User: The target is a Pseudomonas RES domain-containing protein: MLAWRICKQSAIDDLSGQGAAAFGGRWNHPDHAALYLSLSAAGCALDRLILGAGTPCPGTCLVQLQLPDDPQLYRTPTLDELPPGWDALPADRASMDWGSDWLGRNDQLGLIVPSATITHTRNLLLNPRHAAVAQIRVMAISTFNCA

The starting design is this minibinder: MSKEEFDEWLLELIVEYMKAIGKKDPEELKKIIKKLSERADKMEDSPERQMIIKLIKKVESSQ

In silico complex, binder last:
Amino acid sequence: MLAWRICKQSAIDDLSGQGAAAFGGRWNHPDHAALYLSLSAAGCALDRLILGAGTPCPGTCLVQLQLPDDPQLYRTPTLDELPPGWDALPADRASMDWGSDWLGRNDQLGLIVPSATITHTRNLLLNPRHAAVAQIRVMAISTFNCA
Amino acid sequence: MSKEEFDEWLLELIVEYMKAIGKKDPEELKKIIKKLSERADKMEDSPERQMIIKLIKKVESSQ
């Protein structure tokens, strides 16, 4: 299964999720390691342009990852299963609490959720603590900046 | 067009947009809007069409 992330060139091989642990994200409170991926390269790129502060800096890359195909490694909640307010802009406690609980259980490698900004696209929240992280491979790297 | 082919096409235009911004090339921005608009005008309402519209709005706000 293919997924994408945008990161600095220095972080291409870093699947630790420590950035999200430091600051939190839509689906995690601080102190919960998580890695945010997209299931669409164009969706990943468009989200970065719409939500990001300014244009990407030099050294920013779009990274394609190969994830294991076993469907038991993933949970795909329906919209009805998601907490009300999961799509708030900016993100708030509803999705952060829900995602942190999922991370703490460590039952799956990935959580497949809709994008809060481009809801027809799907994002993948990766749990860096899950053993199947070791199966992830970098497949392609592209520059993603305005230089 | 398959979902994969659409994704690759739209990503290519996003990359072209970023290069045009970096070069400060307003004529290239106009070409990108034209390509996006022509594709969207031929499409029925769809999630893919809404992605194109979002990019058009982003490119327009850059002018």
């Amino acid at each position: 299964m293919l997924a994408w992330r945008i990161c600095k060139q220095s972080a291409i091989d870093d699947l630790s999720g420590q950035g999200a642990a430091a600051f939190g994200g839509r689906w995690n409170h601080p102190d919960h390691a998580a890695l945010y991926l997209s299931l669409s390269a164009a969706g990943c790129a468009l989200d970065r342009l719409i939500l990001g502060a300014g244009t990407p800096c030099p050294g920013t890359c779009l990274v394609q990852l190969q994830l294991p195909d076993d469907p038991q490694l993933y949970r795909t909640p329906t919209l009805d299963e998601l907490p009300p307010g999961w799509d708030a802009l900016p993100a708030d406690r509803a999705s952060m609490d829900w995602g942190s609980d999922w991370l703490g259980r460590n039952d799956q490698l990935g959580l497949i959720v809709p994008s809060a900004t481009i809801t027809h696209t799907r994002n993948l929240l990766l749990n860096p603590r899950h053993a199947a992280v070791a199966q992830i491979r970098v497949m392609a790297i592209s520059t993603f900046n305005c230089a | 067009m398959s979902k994969e082919e659409f994704d690759e096409w739209l990503l290519e235009l996003i990359v072209e947009y970023m290069k045009a911004i970096g070069k400060k090339d307003p004529e290239e921005l106009k070409k990108i809007i034209k390509k996006l608009s022509e594709r969207a005008d031929k499409m029925e309402d769809s999630p893919e069409r809404q992605m194109i519209i979002k990019l058009i709005k982003k490119v327009e706000s850059s002018q």

Where do they meet?

Reply: Binder helices 1 and 3 cover a hydrophobic target patch formed by Ala42, Ala45, Leu46, Leu49 and Ile50. Target Ser40 and the stretches 117–121 and 142–146 border it. All structures and binding changes here are predictions, not measurements.

User: What does the mutation I14L do to the starting design?

Reply: It is predicted to weaken binding. In helix 1, Ile14 touches target Ala42, Ala45, Leu46, Leu49 and Phe144. Leucine loses Ala42 and Phe144, and binder Asp7 loses its hydrogen bonds to the target backbone. Isoleucine's branching seems to fit better, so the starting design remains the parent, the base for further mutations.

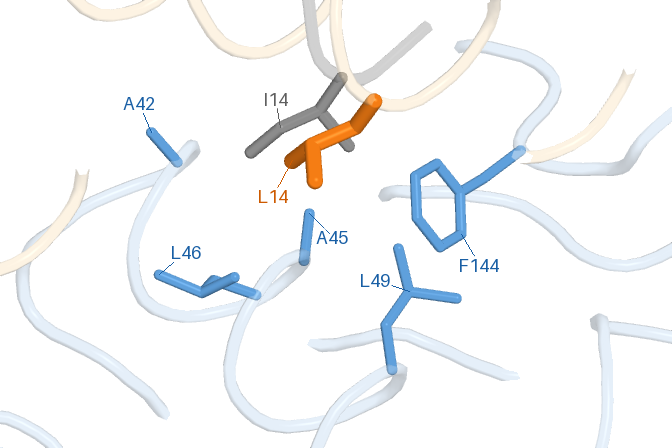
I14L beside target Ala42, Leu46 and Phe144, with old side chains gray, new ones orange and target residues blue. The close-ups each come from a single predicted structure, whose polar contacts are dashed; the discussion ignores those that don't recur across predictions.

User: What about D7N with L11R?

Reply: This candidate is predicted to be strongly deleterious. In the parent's helix 1, Asp7 hydrogen-bonds to target Ser40 and the backbone of Ala41 and Ala42, while Leu11 rests against target Leu62. The candidate has no reliable placement, so its contacts are unknown. Removing aspartate's charge or putting arginine on a hydrophobic spot could each be responsible.

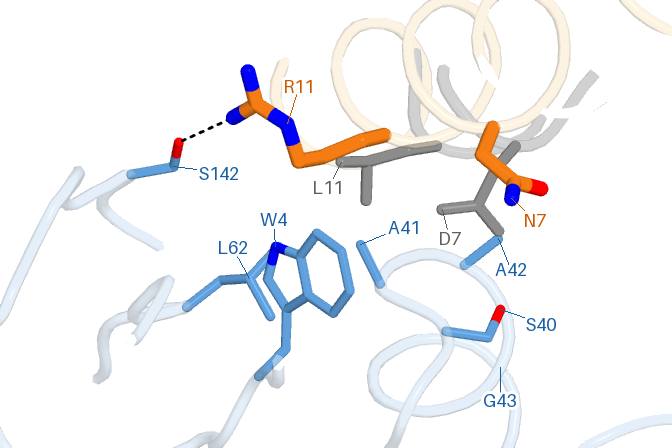
D7N and L11R near target Ser40, Ala41, Ala42 and Leu62.

User: And D7I with K54L?

Reply: Together they are predicted to weaken binding sharply. Ile7 touches only target Ala42, and its side chain cannot make aspartate's hydrogen bonds. In helix 3, Leu54 still meets target Ile50 but loses lysine's bond to the Thr117 backbone. Both mutations remove polar contacts, and their effects cannot be separated.

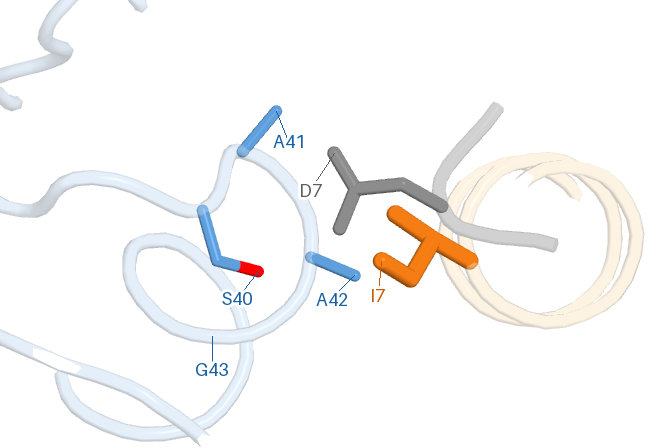
D7I beside target Ser40, Ala41 and Ala42.

User: How does L11Q with Q50K fare?

Reply: Predicted binding is far weaker, and the binder sits differently. Position 11 trades target Leu62 for Ala42, while position 50 in helix 3 loses its faint contact with target His120. Both polar replacements of Leu11 appear in poor candidates, suggesting a need for a hydrophobic side chain, though neither comes alone.

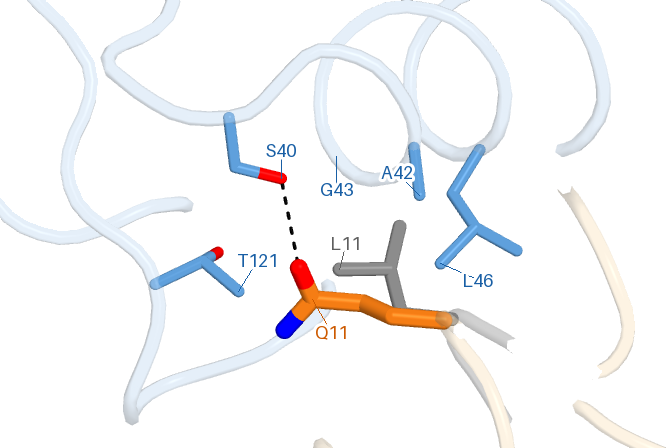
L11Q near target Ser40, Ala42 and Leu46, with the old binder overlaid on the new pose.

User: What happens with L10R and I21Y in helix 1?

Reply: The pair is predicted to be highly deleterious. Leu10 lies against target Ala42, and Ile21 grazes target Thr55. In the candidate's altered pose, Arg10 meets target Phe144, while Tyr21 reaches target residues 118–120 and bonds to the Thr119 backbone. These contacts apparently fail to make up for the original arrangement.

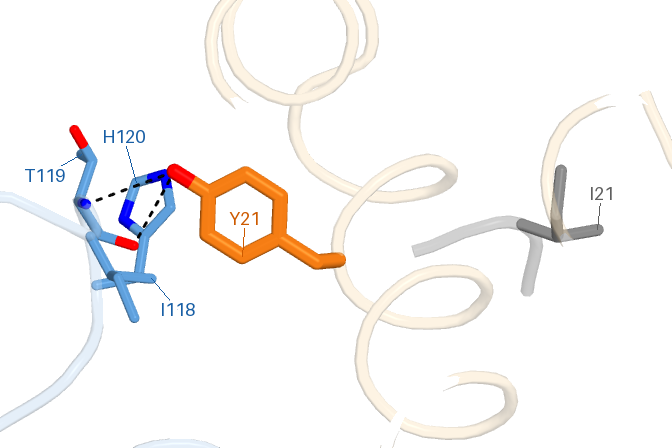
I21Y by target Ile118, Thr119 and His120, with the old binder overlaid on the new pose.

User: What does V59I do?

Reply: It is predicted to strengthen binding, and this candidate becomes the parent. Neither valine nor isoleucine at this helix 3 position touches the target consistently, so contacts do not explain the gain. The extra carbon might improve the binder's own packing.

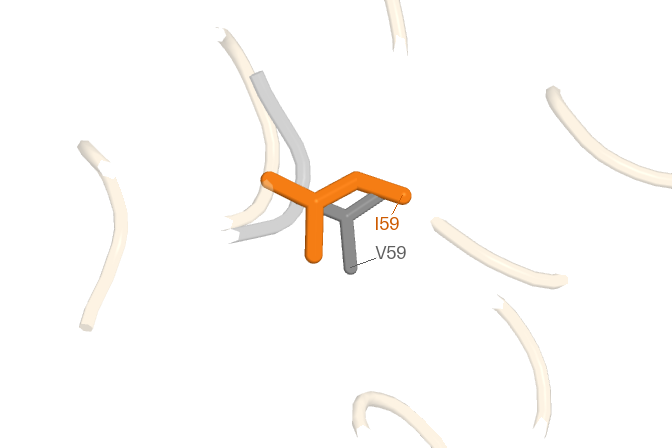
V59I, with no target residue close enough to draw.

User: And V15Y with Y17F?

Reply: These helix 1 mutations are predicted to be beneficial, and both carry forward. Val15 has no lasting target contact, whereas the longer Tyr15 lies against target Phe144 and hydrogen-bonds to the Thr143 backbone. Phe17 keeps tyrosine's contact with target Leu49 without the hydroxyl. Elsewhere, binder Asp45 gains a bond to target His120, and binder Gln50 meets target Thr119. Tyr15 is a plausible contributor, but its effect is not isolated.

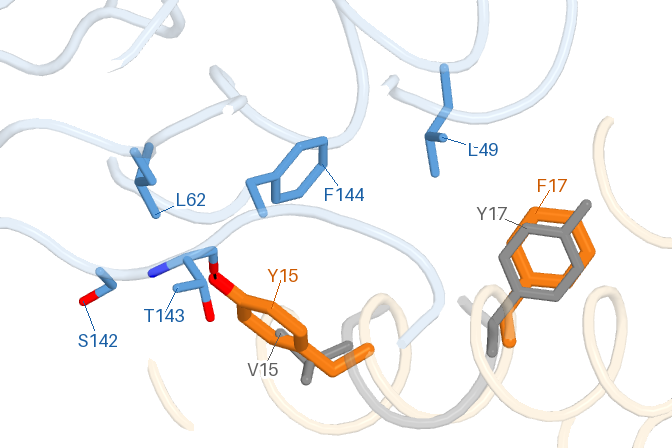
V15Y and Y17F with target Leu49, Thr143 and Phe144.

User: What about S37T?

Reply: The mutation is predicted to be neutral, so the parent stays. Neither side chain engages the target from this spot in helix 2. Binder Met18 loses contact with target Asn145, at no evident cost.

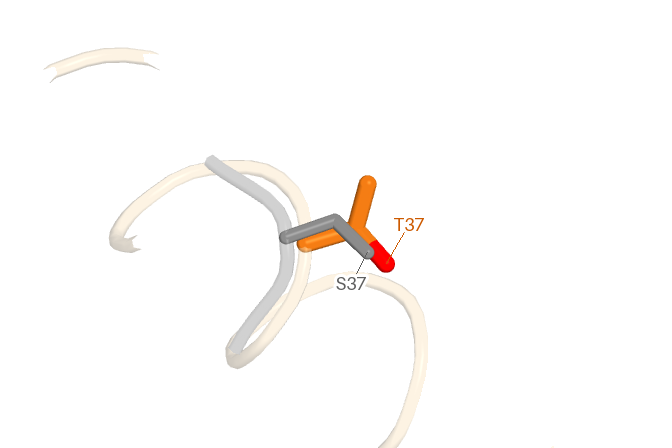
S37T, with no target residue near enough to show.

User: How about E12K with L55A?

Reply: They are predicted to weaken binding greatly. Position 12 in helix 1 makes no stable target contact with either charge. In helix 3, Leu55 presses against target Leu46, which the small alanine only brushes. Binder Asp7, Leu11 and Ile14 also lose contacts around target residues 40–42. Either the charge reversal or the lost bulk might unsettle helix 1.

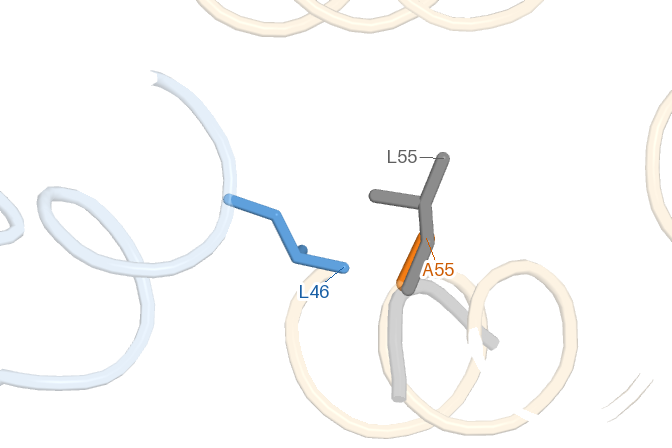
L55A beside target Leu46.

User: And Q50L?

Reply: Predicted binding is about the same, and the parent is kept. Leucine gives up glutamine's contact with target Thr119, and binder Asp45 loses its bond to target His120, while binder Tyr15 gains packing against target Thr143. The lost contacts appear dispensable.

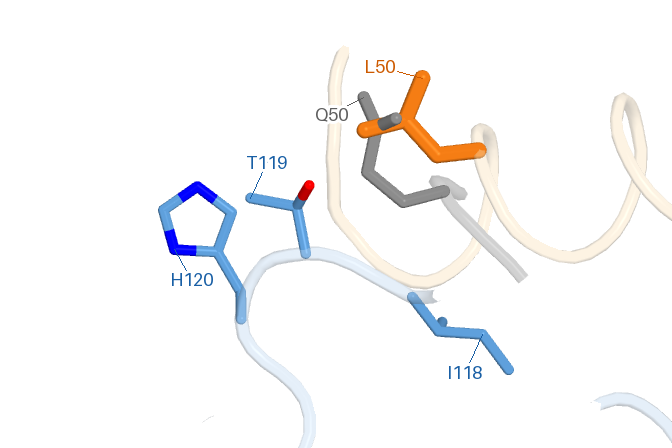
Q50L near target Ile118, Thr119 and His120.

User: What do M18Y and P47N do together?

Reply: The combination is predicted to be strongly deleterious. From helix 1, flexible Met18 touches target Leu49, Pro56, Phe144, Asn145 and Cys146. Tyrosine adds Thr55 but loses the last two, and binder Asp7 and Ile14 lose contacts too. In helix 3, Asn47 retains proline's contact with target His120. The rigid ring may fit poorly, though P47N could contribute.

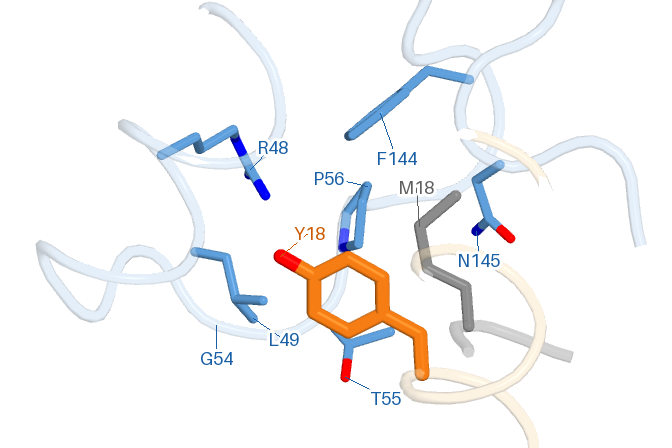
M18Y among target Leu49, Thr55, Pro56, Phe144 and Asn145.

User: What about K19R with K54E?

Reply: This pair is predicted to be neutral and is not adopted. Position 19 in helix 1 loses a marginal contact with target Cys146. Glu54 keeps target Ile118 but loses Ile50 and the Thr117 backbone bond. That bond therefore seems optional, which points toward Asp7 in the earlier D7I and K54L result.

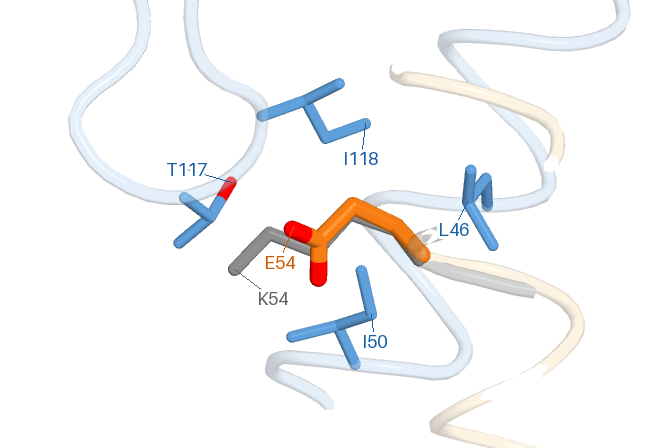
K54E near target Ile50, Thr117 and Ile118.

User: And P47Q with K58I?

Reply: Little change in binding is predicted, so the parent stands. Gln47 keeps target His120 and adds Thr121, suggesting that proline is not required. Further along helix 3, Lys58 touches target Leu49 and bonds to its backbone, whereas isoleucine meets target Ile50 instead. Gains and losses may balance.

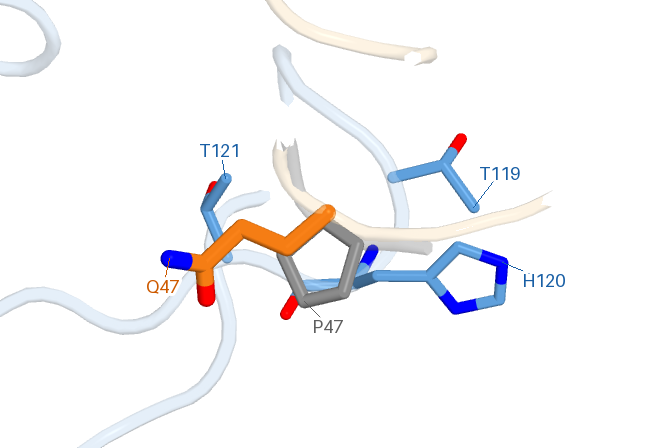
P47Q beside target Thr119, His120 and Thr121.

User: How does F6I with K58L do?

Reply: It is predicted to strengthen binding and becomes the parent. Position 6 in helix 1 has no persistent target contact before or after. Leu58 gives up lysine's hydrogen bond but stays against target Leu49, a good hydrophobic match. Nearby, binder Pro47 gains target Thr121, Met51 gains target Ile118, and Lys54 trades target Ile118 for Leu46. Helix 3 may sit better, but neither mutation can take sole credit.

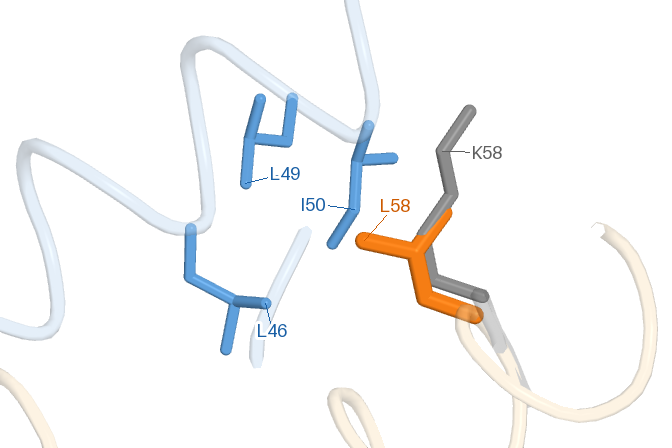
K58L with target Leu46, Leu49 and Ile50.

User: What about M51K with K54N?

Reply: These mutations are predicted to weaken binding severely. In the parent's helix 3, Met51 nestles among target Ala42, Leu46, Ile118 and Thr121, while Lys54 touches target Leu46, Ile50 and Thr117. The candidate's pose is too uncertain to assign contacts. Since position 54 tolerates glutamate, a charge in methionine's largely nonpolar surroundings is the likelier cause.

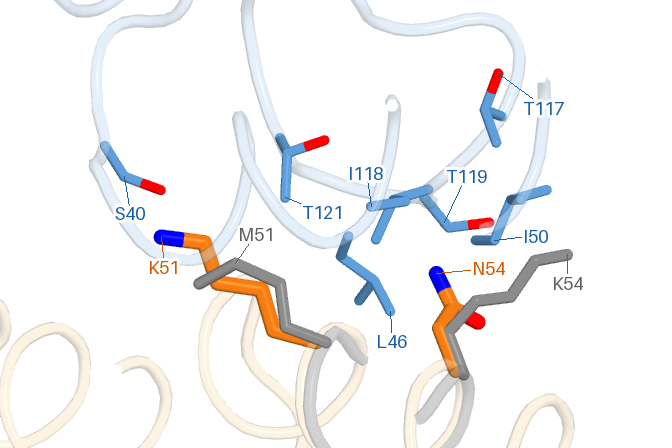
M51K and K54N overlaid on the parent's pose, near target Leu46, Ile50, Ile118 and Thr121.

User: And I21V with L55T?

Reply: They are predicted to be neutral, leaving the parent in place. Val21 loses a glancing contact with target Thr55, and binder Thr55 only skims target Leu46. Alanine at 55 also skims Leu46, so that reduced contact alone does not explain the earlier drop with E12K and L55A.

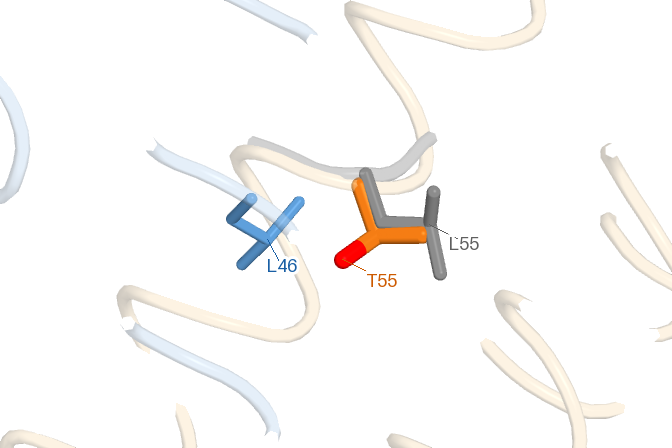
L55T beside target Leu46.

User: Which design is best overall?

Reply: The one carrying F6I, V15Y, Y17F, K58L and V59I. It is predicted to bind far more strongly than the start, with a confidently modelled interface: MSKEEIDEWLLELIYEFMKAIGKKDPEELKKIIKKLSERADKMEDSPERQMIIKLIKLIESSQ

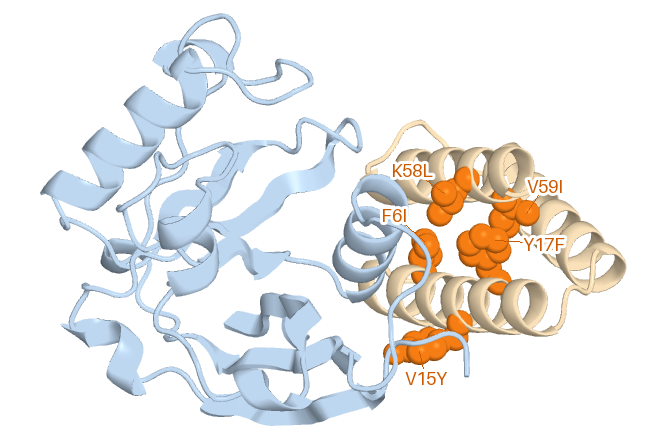
The final complex, with the target pale blue, the binder pale orange and mutated side chains as orange spheres.

User: What does this target want from a binder?

Reply: The predictions favor hydrophobic side chains over target Ala42, Leu46 and Leu49: binder Leu10, Leu11, Ile14, Phe17, Met18, Met51 and Leu58, with isoleucine preferred to leucine at 14. At the edges, they favor binder Asp7 bonding to target residues 40–42 and Tyr15 reaching target Thr143 and Phe144. Binder positions 47, 50 and 54 tolerate some variation, and Ile59 helps indirectly.

They argue against replacing Asp7, placing polar or charged residues at 10, 11 or 51, putting tyrosine at 18, or combining E12K with L55A. Those cautions come from paired mutations, so each single position's role remains an inference.